Scientist: The target is an ASCH domain-containing protein from Staphylococcus, and the binder is a nanobody.

Target: MEHHMKLNNEPFQQIKNGTKTVEIRLHDEKRQQVRANDIIIFSHIEDKNKTIKVKVKETVEFPSFQALLKQYTNEEIGADKDTQLSQNLASLYNIYSQRDELDYGVLAINIRLIK

Starting nanobody: EVQLVESGGGLVQPGGSLRLSCAASGRTFAIYASAWYRQAPGKGRELVAGILFNGRTGYADSVKGRFTISRDNAKNTLYLQMNSLRPEDTAVYYCAAATYRRQGENPRDPSVYAYWGQGTLVTVSS

Where do they meet?

Colleague: Mainly along the target's Glu58 to Phe62 strand and the adjoining Pro63, with the nanobody's CDR3 hydrogen-bonded to the strand, backbone to backbone. Numbering is sequential along each chain. Structures and effects alike are computed rather than measured, resting on a prediction model's assessment of the interface.

Scientist: What does F29L+Q103T do?

Colleague: It is predicted to impair binding severely. Beforehand, binder Phe29 in CDR1 rests against target Lys70, while binder Gln103 hydrogen-bonds to target His27 and the backbone of Arg31, Val34 and Thr59. The variant has no reliable pose, and either substitution could be responsible.

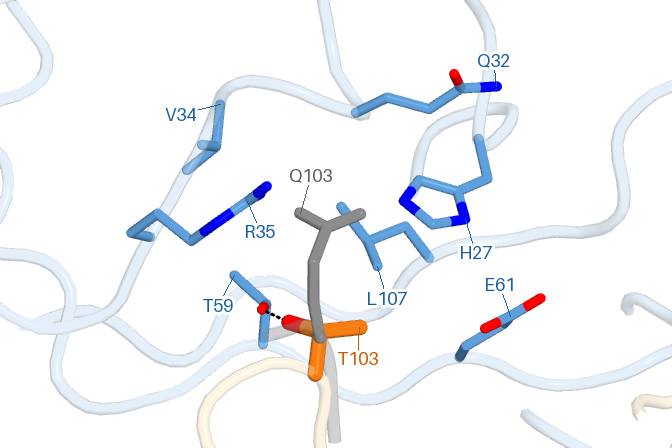
Q103T, with the old side chain gray, the new one orange and target residues blue, including His27, Gln32, Arg35 and Thr59. Throughout, dashed lines are the polar contacts of just the one model drawn; the discussion ignores those that don't recur across predictions.

Scientist: How about F53Q+R102H?

Colleague: Predicted binding is greatly reduced, and the nanobody's placement becomes uncertain. Its Phe53, in CDR2, normally covers target Pro63, Tyr104 and Gly105, and its Arg102 forms a salt bridge with target Glu58. Polar glutamine and mostly neutral histidine may be poor replacements in those roles.

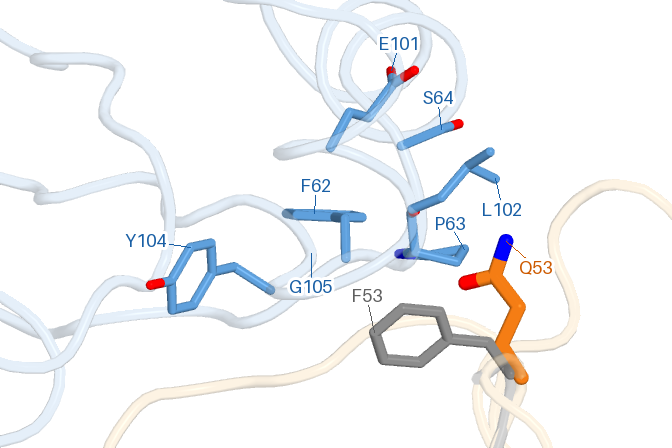
F53Q, laid onto the earlier pose, near target Pro63, Tyr104 and Gly105.

Scientist: And T99S+Y100R, in CDR3?

Colleague: It underperforms badly in silico. Binder Thr99 only grazes the target, and serine makes no consistent contact. Binder Tyr100 lies against target Val60 and Phe62, whereas arginine ends up near target Arg35, where the positive charges probably repel. The pose shifts, and binder Phe53 loses target Tyr104.

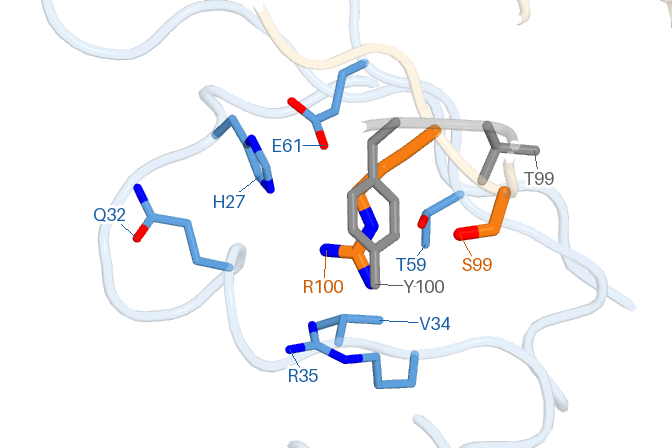
T99S+Y100R, with the old binder laid onto the new pose, near target Arg35, Thr59 and Glu61.

Scientist: What happens with F53Y+R101F?

Colleague: Predicted binding is sharply reduced. Binder Tyr53 keeps target Pro63 but loses Tyr104 and Gly105. Binder Phe101 retains arginine's backbone hydrogen bond to target Glu61 but cannot form its salt bridge. These losses seem to outweigh a new contact between binder Tyr100 and target Gln71.

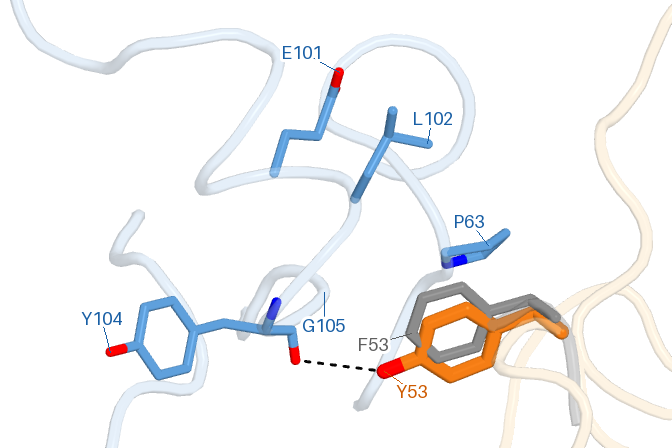
F53Y beside target Pro63, Tyr104 and Gly105.

Scientist: What about F53L+Y100W?

Colleague: This step is predicted to impair binding heavily, with no dependable pose to inspect. Leucine removes the binder's ring at target Pro63, and tryptophan enlarges the one at target Val60 and Phe62. Both are hydrophobic, so shape probably matters at one position or both.

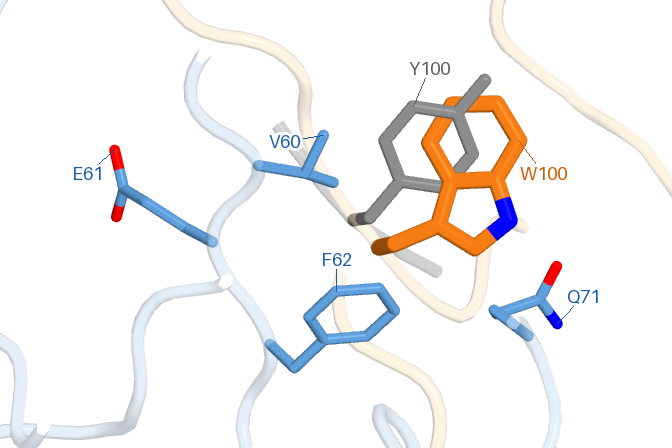
Y100W beside target Val60, Glu61, Phe62 and Gln71.

Scientist: And Y32N+R102N?

Colleague: It underperforms the starting design by far in silico, and its placement is unresolved. Binder Tyr32 hydrogen-bonds to target Glu61 and lies along Glu61, Phe62 and Pro63. Small, polar asparagine would offer less surface there, and at binder position 102 it removes the charge facing target Glu58.

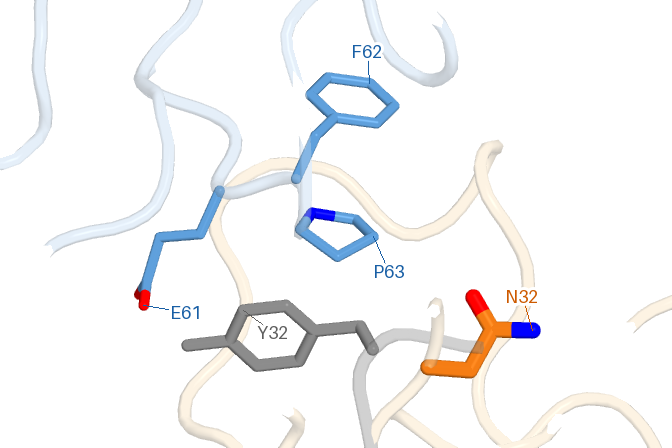
Y32N, laid onto the earlier pose, near target Glu61, Phe62 and Pro63.

Scientist: How does F29D+Y32L fare?

Colleague: It is predicted to improve binding and becomes the incumbent, the design that subsequent substitutions build on. Binder Leu32 covers the same target residues as tyrosine without the hydrogen bond, suggesting that packing is what counts there. Binder Asp29 gives up target Lys70 and only brushes Pro63, while binder Arg101 gains packing against target Glu61. Neither substitution can be credited alone.

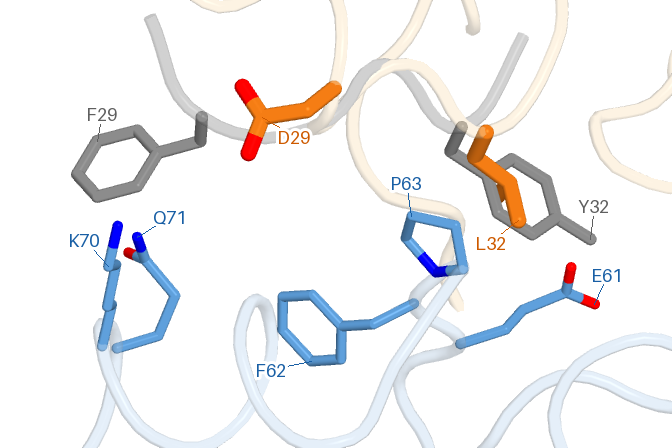
F29D+Y32L with target Glu61, Phe62, Pro63 and Lys70.

Scientist: What does L32V+R102N do from there?

Colleague: Predicted binding is greatly reduced, and no trustworthy pose emerges. Valine has less reach than the binder's leucine toward target Glu61, Phe62 and Pro63, and asparagine again forfeits the salt bridge to target Glu58. Both may contribute.

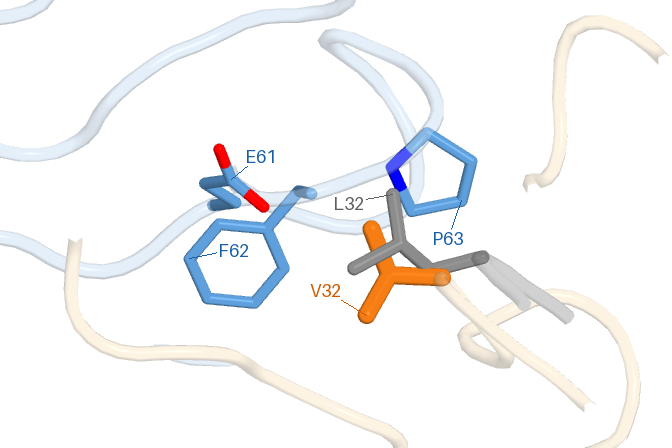
L32V beside target Glu61, Phe62 and Pro63.

Scientist: And N54R+R101P?

Colleague: It underperforms severely in silico, leaving the geometry in doubt. In the incumbent, binder Asn54 hydrogen-bonds to the backbone of target Asp103, a bond the longer arginine might miss. Proline at binder position 101 has neither a backbone NH nor a charge, threatening both the backbone pairing and the salt bridge with target Glu61.

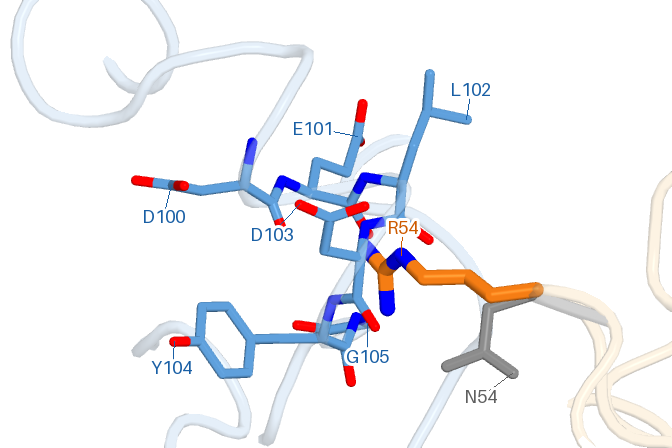
N54R, laid onto the earlier pose, near target Leu102, Asp103 and Tyr104.

Scientist: What about Y100F+Q103N?

Colleague: It outperforms the incumbent in silico and replaces it. Binder Phe100 still meets target Val60 and Phe62, so the hydroxyl appears unnecessary on that nonpolar patch. By this stage binder Gln103 holds only its backbone pairing with target Thr59. The shorter asparagine keeps that, adds a side-chain hydrogen bond to the same residue's backbone and rests against target Glu58. Either substitution, or both, may supply the gain.

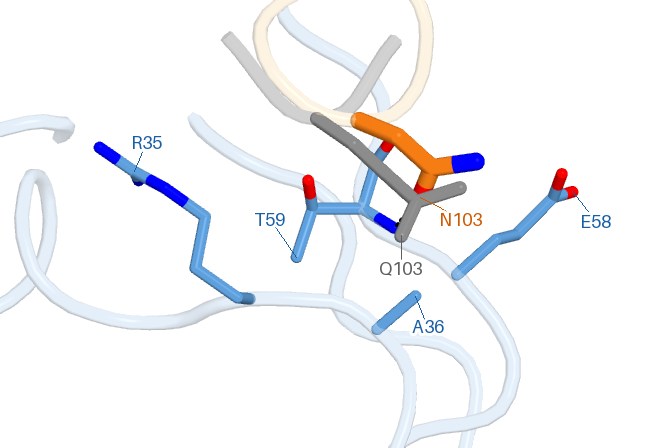
Q103N with target Arg35, Ala36, Glu58 and Thr59.

Scientist: How does L32V+F100Y compare?

Colleague: Predicted binding is much reduced. Binder Val32 keeps target Phe62 and Pro63 but loses Glu61, while binder Tyr100 has the same partners as phenylalanine. Elsewhere, binder Phe53, Asn54 and Asn103 lose target Tyr104, Asp103 and Glu58, respectively. New packing of binder Arg27 against target Lys70 and a hydrogen bond from binder Asn103 to target Thr59 apparently do not compensate.

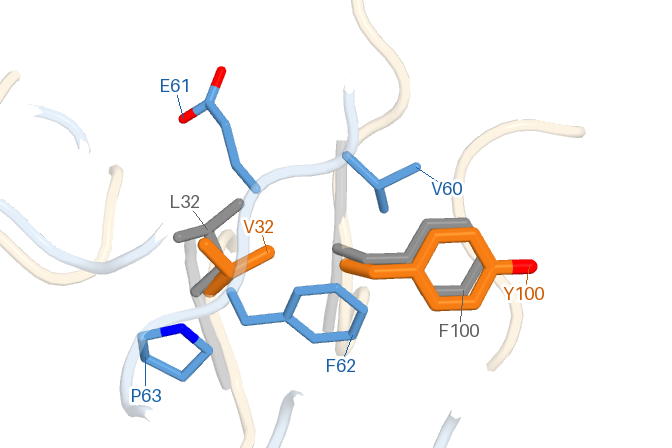
L32V+F100Y along target Val60, Glu61, Phe62 and Pro63.

Scientist: And L32S+R101N?

Colleague: That pair is predicted to impair binding drastically, with no credible placement. Binder Leu32 and Arg101 both touch target Glu61 in the incumbent. Serine would sacrifice nonpolar surface and asparagine the salt bridge, plausibly weakening the middle of the interface.

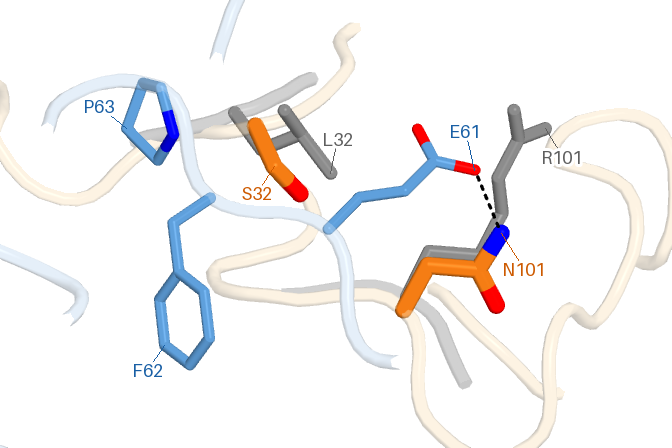
L32S+R101N beside target Glu61, Phe62 and Pro63.

Scientist: What does T99I+N103S do?

Colleague: It underperforms in silico, though less drastically. Binder Ile99, like threonine, only skims the target. Binder Ser103 keeps the hydrogen bonds to the backbone of target Thr59, but leans on Thr59 instead of Glu58. That lost packing might explain the decline, although the isoleucine cannot be excluded.

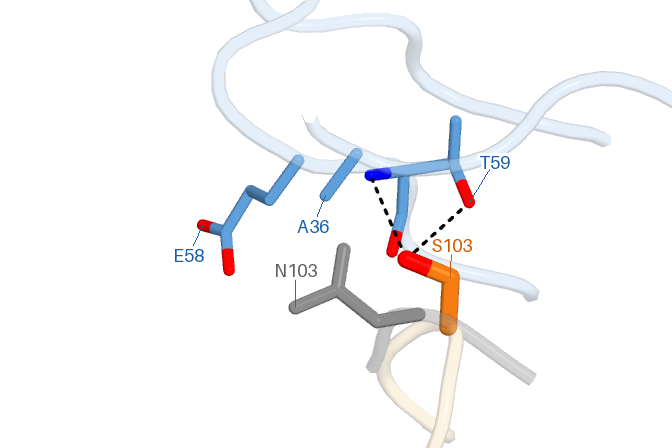
N103S with target Ala36, Glu58 and Thr59.

Scientist: How about N103Q+G104M?

Colleague: Predicted binding is steeply reduced, and the pose is unreliable. Glutamine may be too long to reproduce binder Asn103's contacts with target Glu58 and Thr59, though earlier incumbents accommodate it. Binder Gly104 lightly touches target Thr59 and Glu61, so methionine could crowd the strand or restrict the loop.

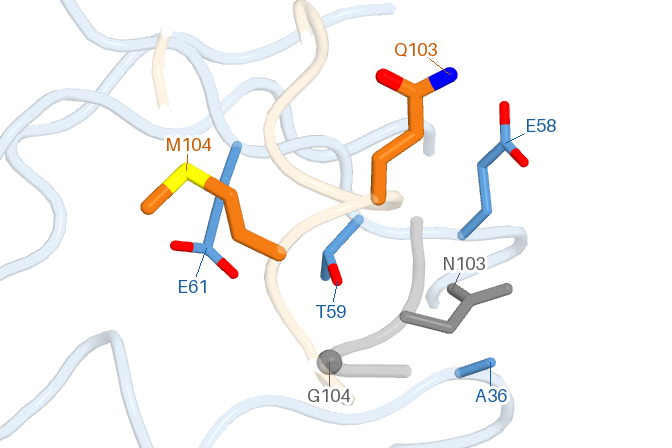
N103Q+G104M, laid onto the earlier pose, near target Glu58, Thr59 and Glu61.

Scientist: And P107V+V112F?

Colleague: Predicted binding is improved, and both substitutions join the incumbent. Neither CDR3 position contacts the target consistently, before or after. Binder Arg102 gains packing against target Glu58, perhaps through a change in loop shape, but direct contacts at the substituted positions do not explain the result.

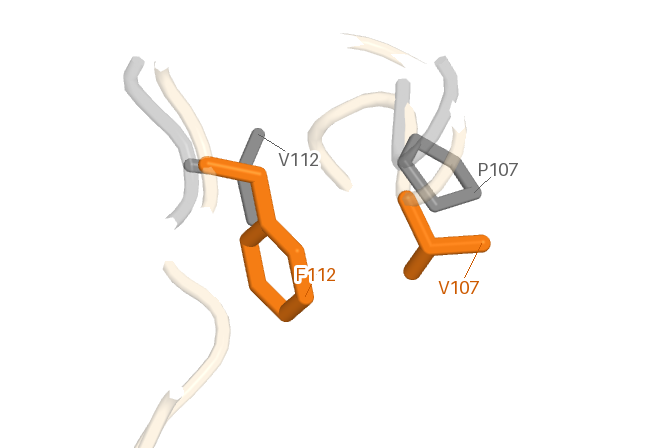
P107V+V112F, with no target residue close enough to be drawn.

Scientist: What happens with F53G+N103L?

Colleague: It underperforms by a wide margin in silico and cannot be placed with confidence. Glycine strips the binder's ring from target Pro63, Tyr104 and Gly105, while leucine's side chain cannot hydrogen-bond to target Thr59. Either loss could matter, and the incumbent stays.

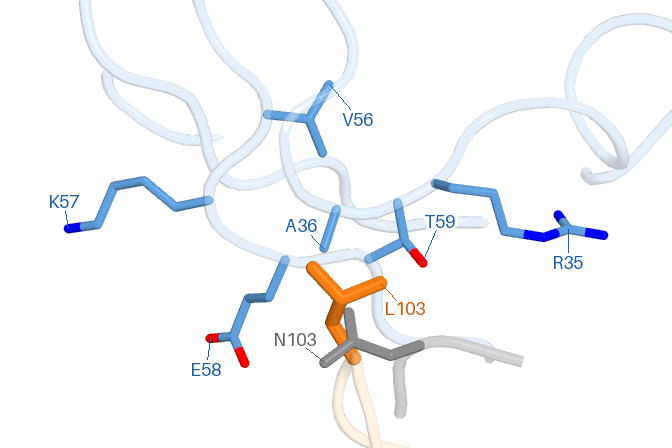
N103L near target Lys57, Glu58 and Thr59.

Scientist: Which design is best overall?

Colleague: The one carrying F29D+Y32L+Y100F+Q103N+P107V+V112F. It far outperforms the start in silico, with a confidently modelled interface.

Its sequence: EVQLVESGGGLVQPGGSLRLSCAASGRTDAILASAWYRQAPGKGRELVAGILFNGRTGYADSVKGRFTISRDNAKNTLYLQMNSLRPEDTAVYYCAAATFRRNGENVRDPSFYAYWGQGTLVTVSS

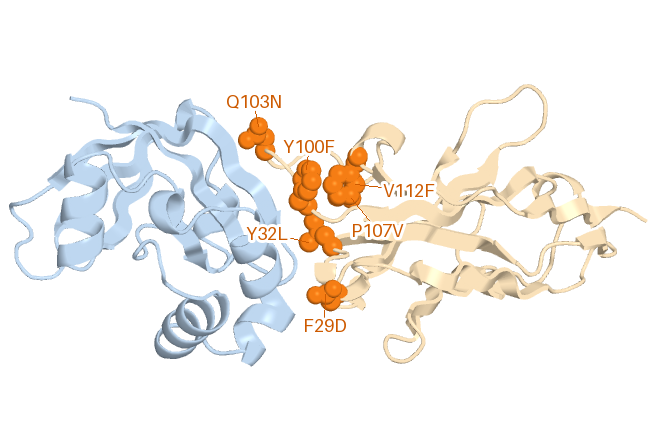
The whole final complex, with the target pale blue, the binder pale orange and side chains that differ from the start as orange spheres.

Scientist: So what does this target want from a binder?

Colleague: The predictions favor a CDR3 that pairs its backbone with target Thr59 and Glu61, with binder Arg101 and Arg102 answering the negative charges of target Glu61 and Glu58. A short amide, binder Asn103, adds a hydrogen bond to that strand. They also favor fitted nonpolar side chains: binder Leu32 over target Glu61 to Pro63, binder Phe100 on target Val60 and Phe62, and binder Phe53 on target Pro63, Tyr104 and Gly105. Alongside, binder Asn54 reaches the backbone of target Asp103.

Because the substitutions come in pairs, each preference is an inference. Still, the predictions argue against removing either arginine, shrinking binder position 32 to valine or a small polar residue, replacing the binder's Phe53, or putting a positive charge or a larger ring at its position 100.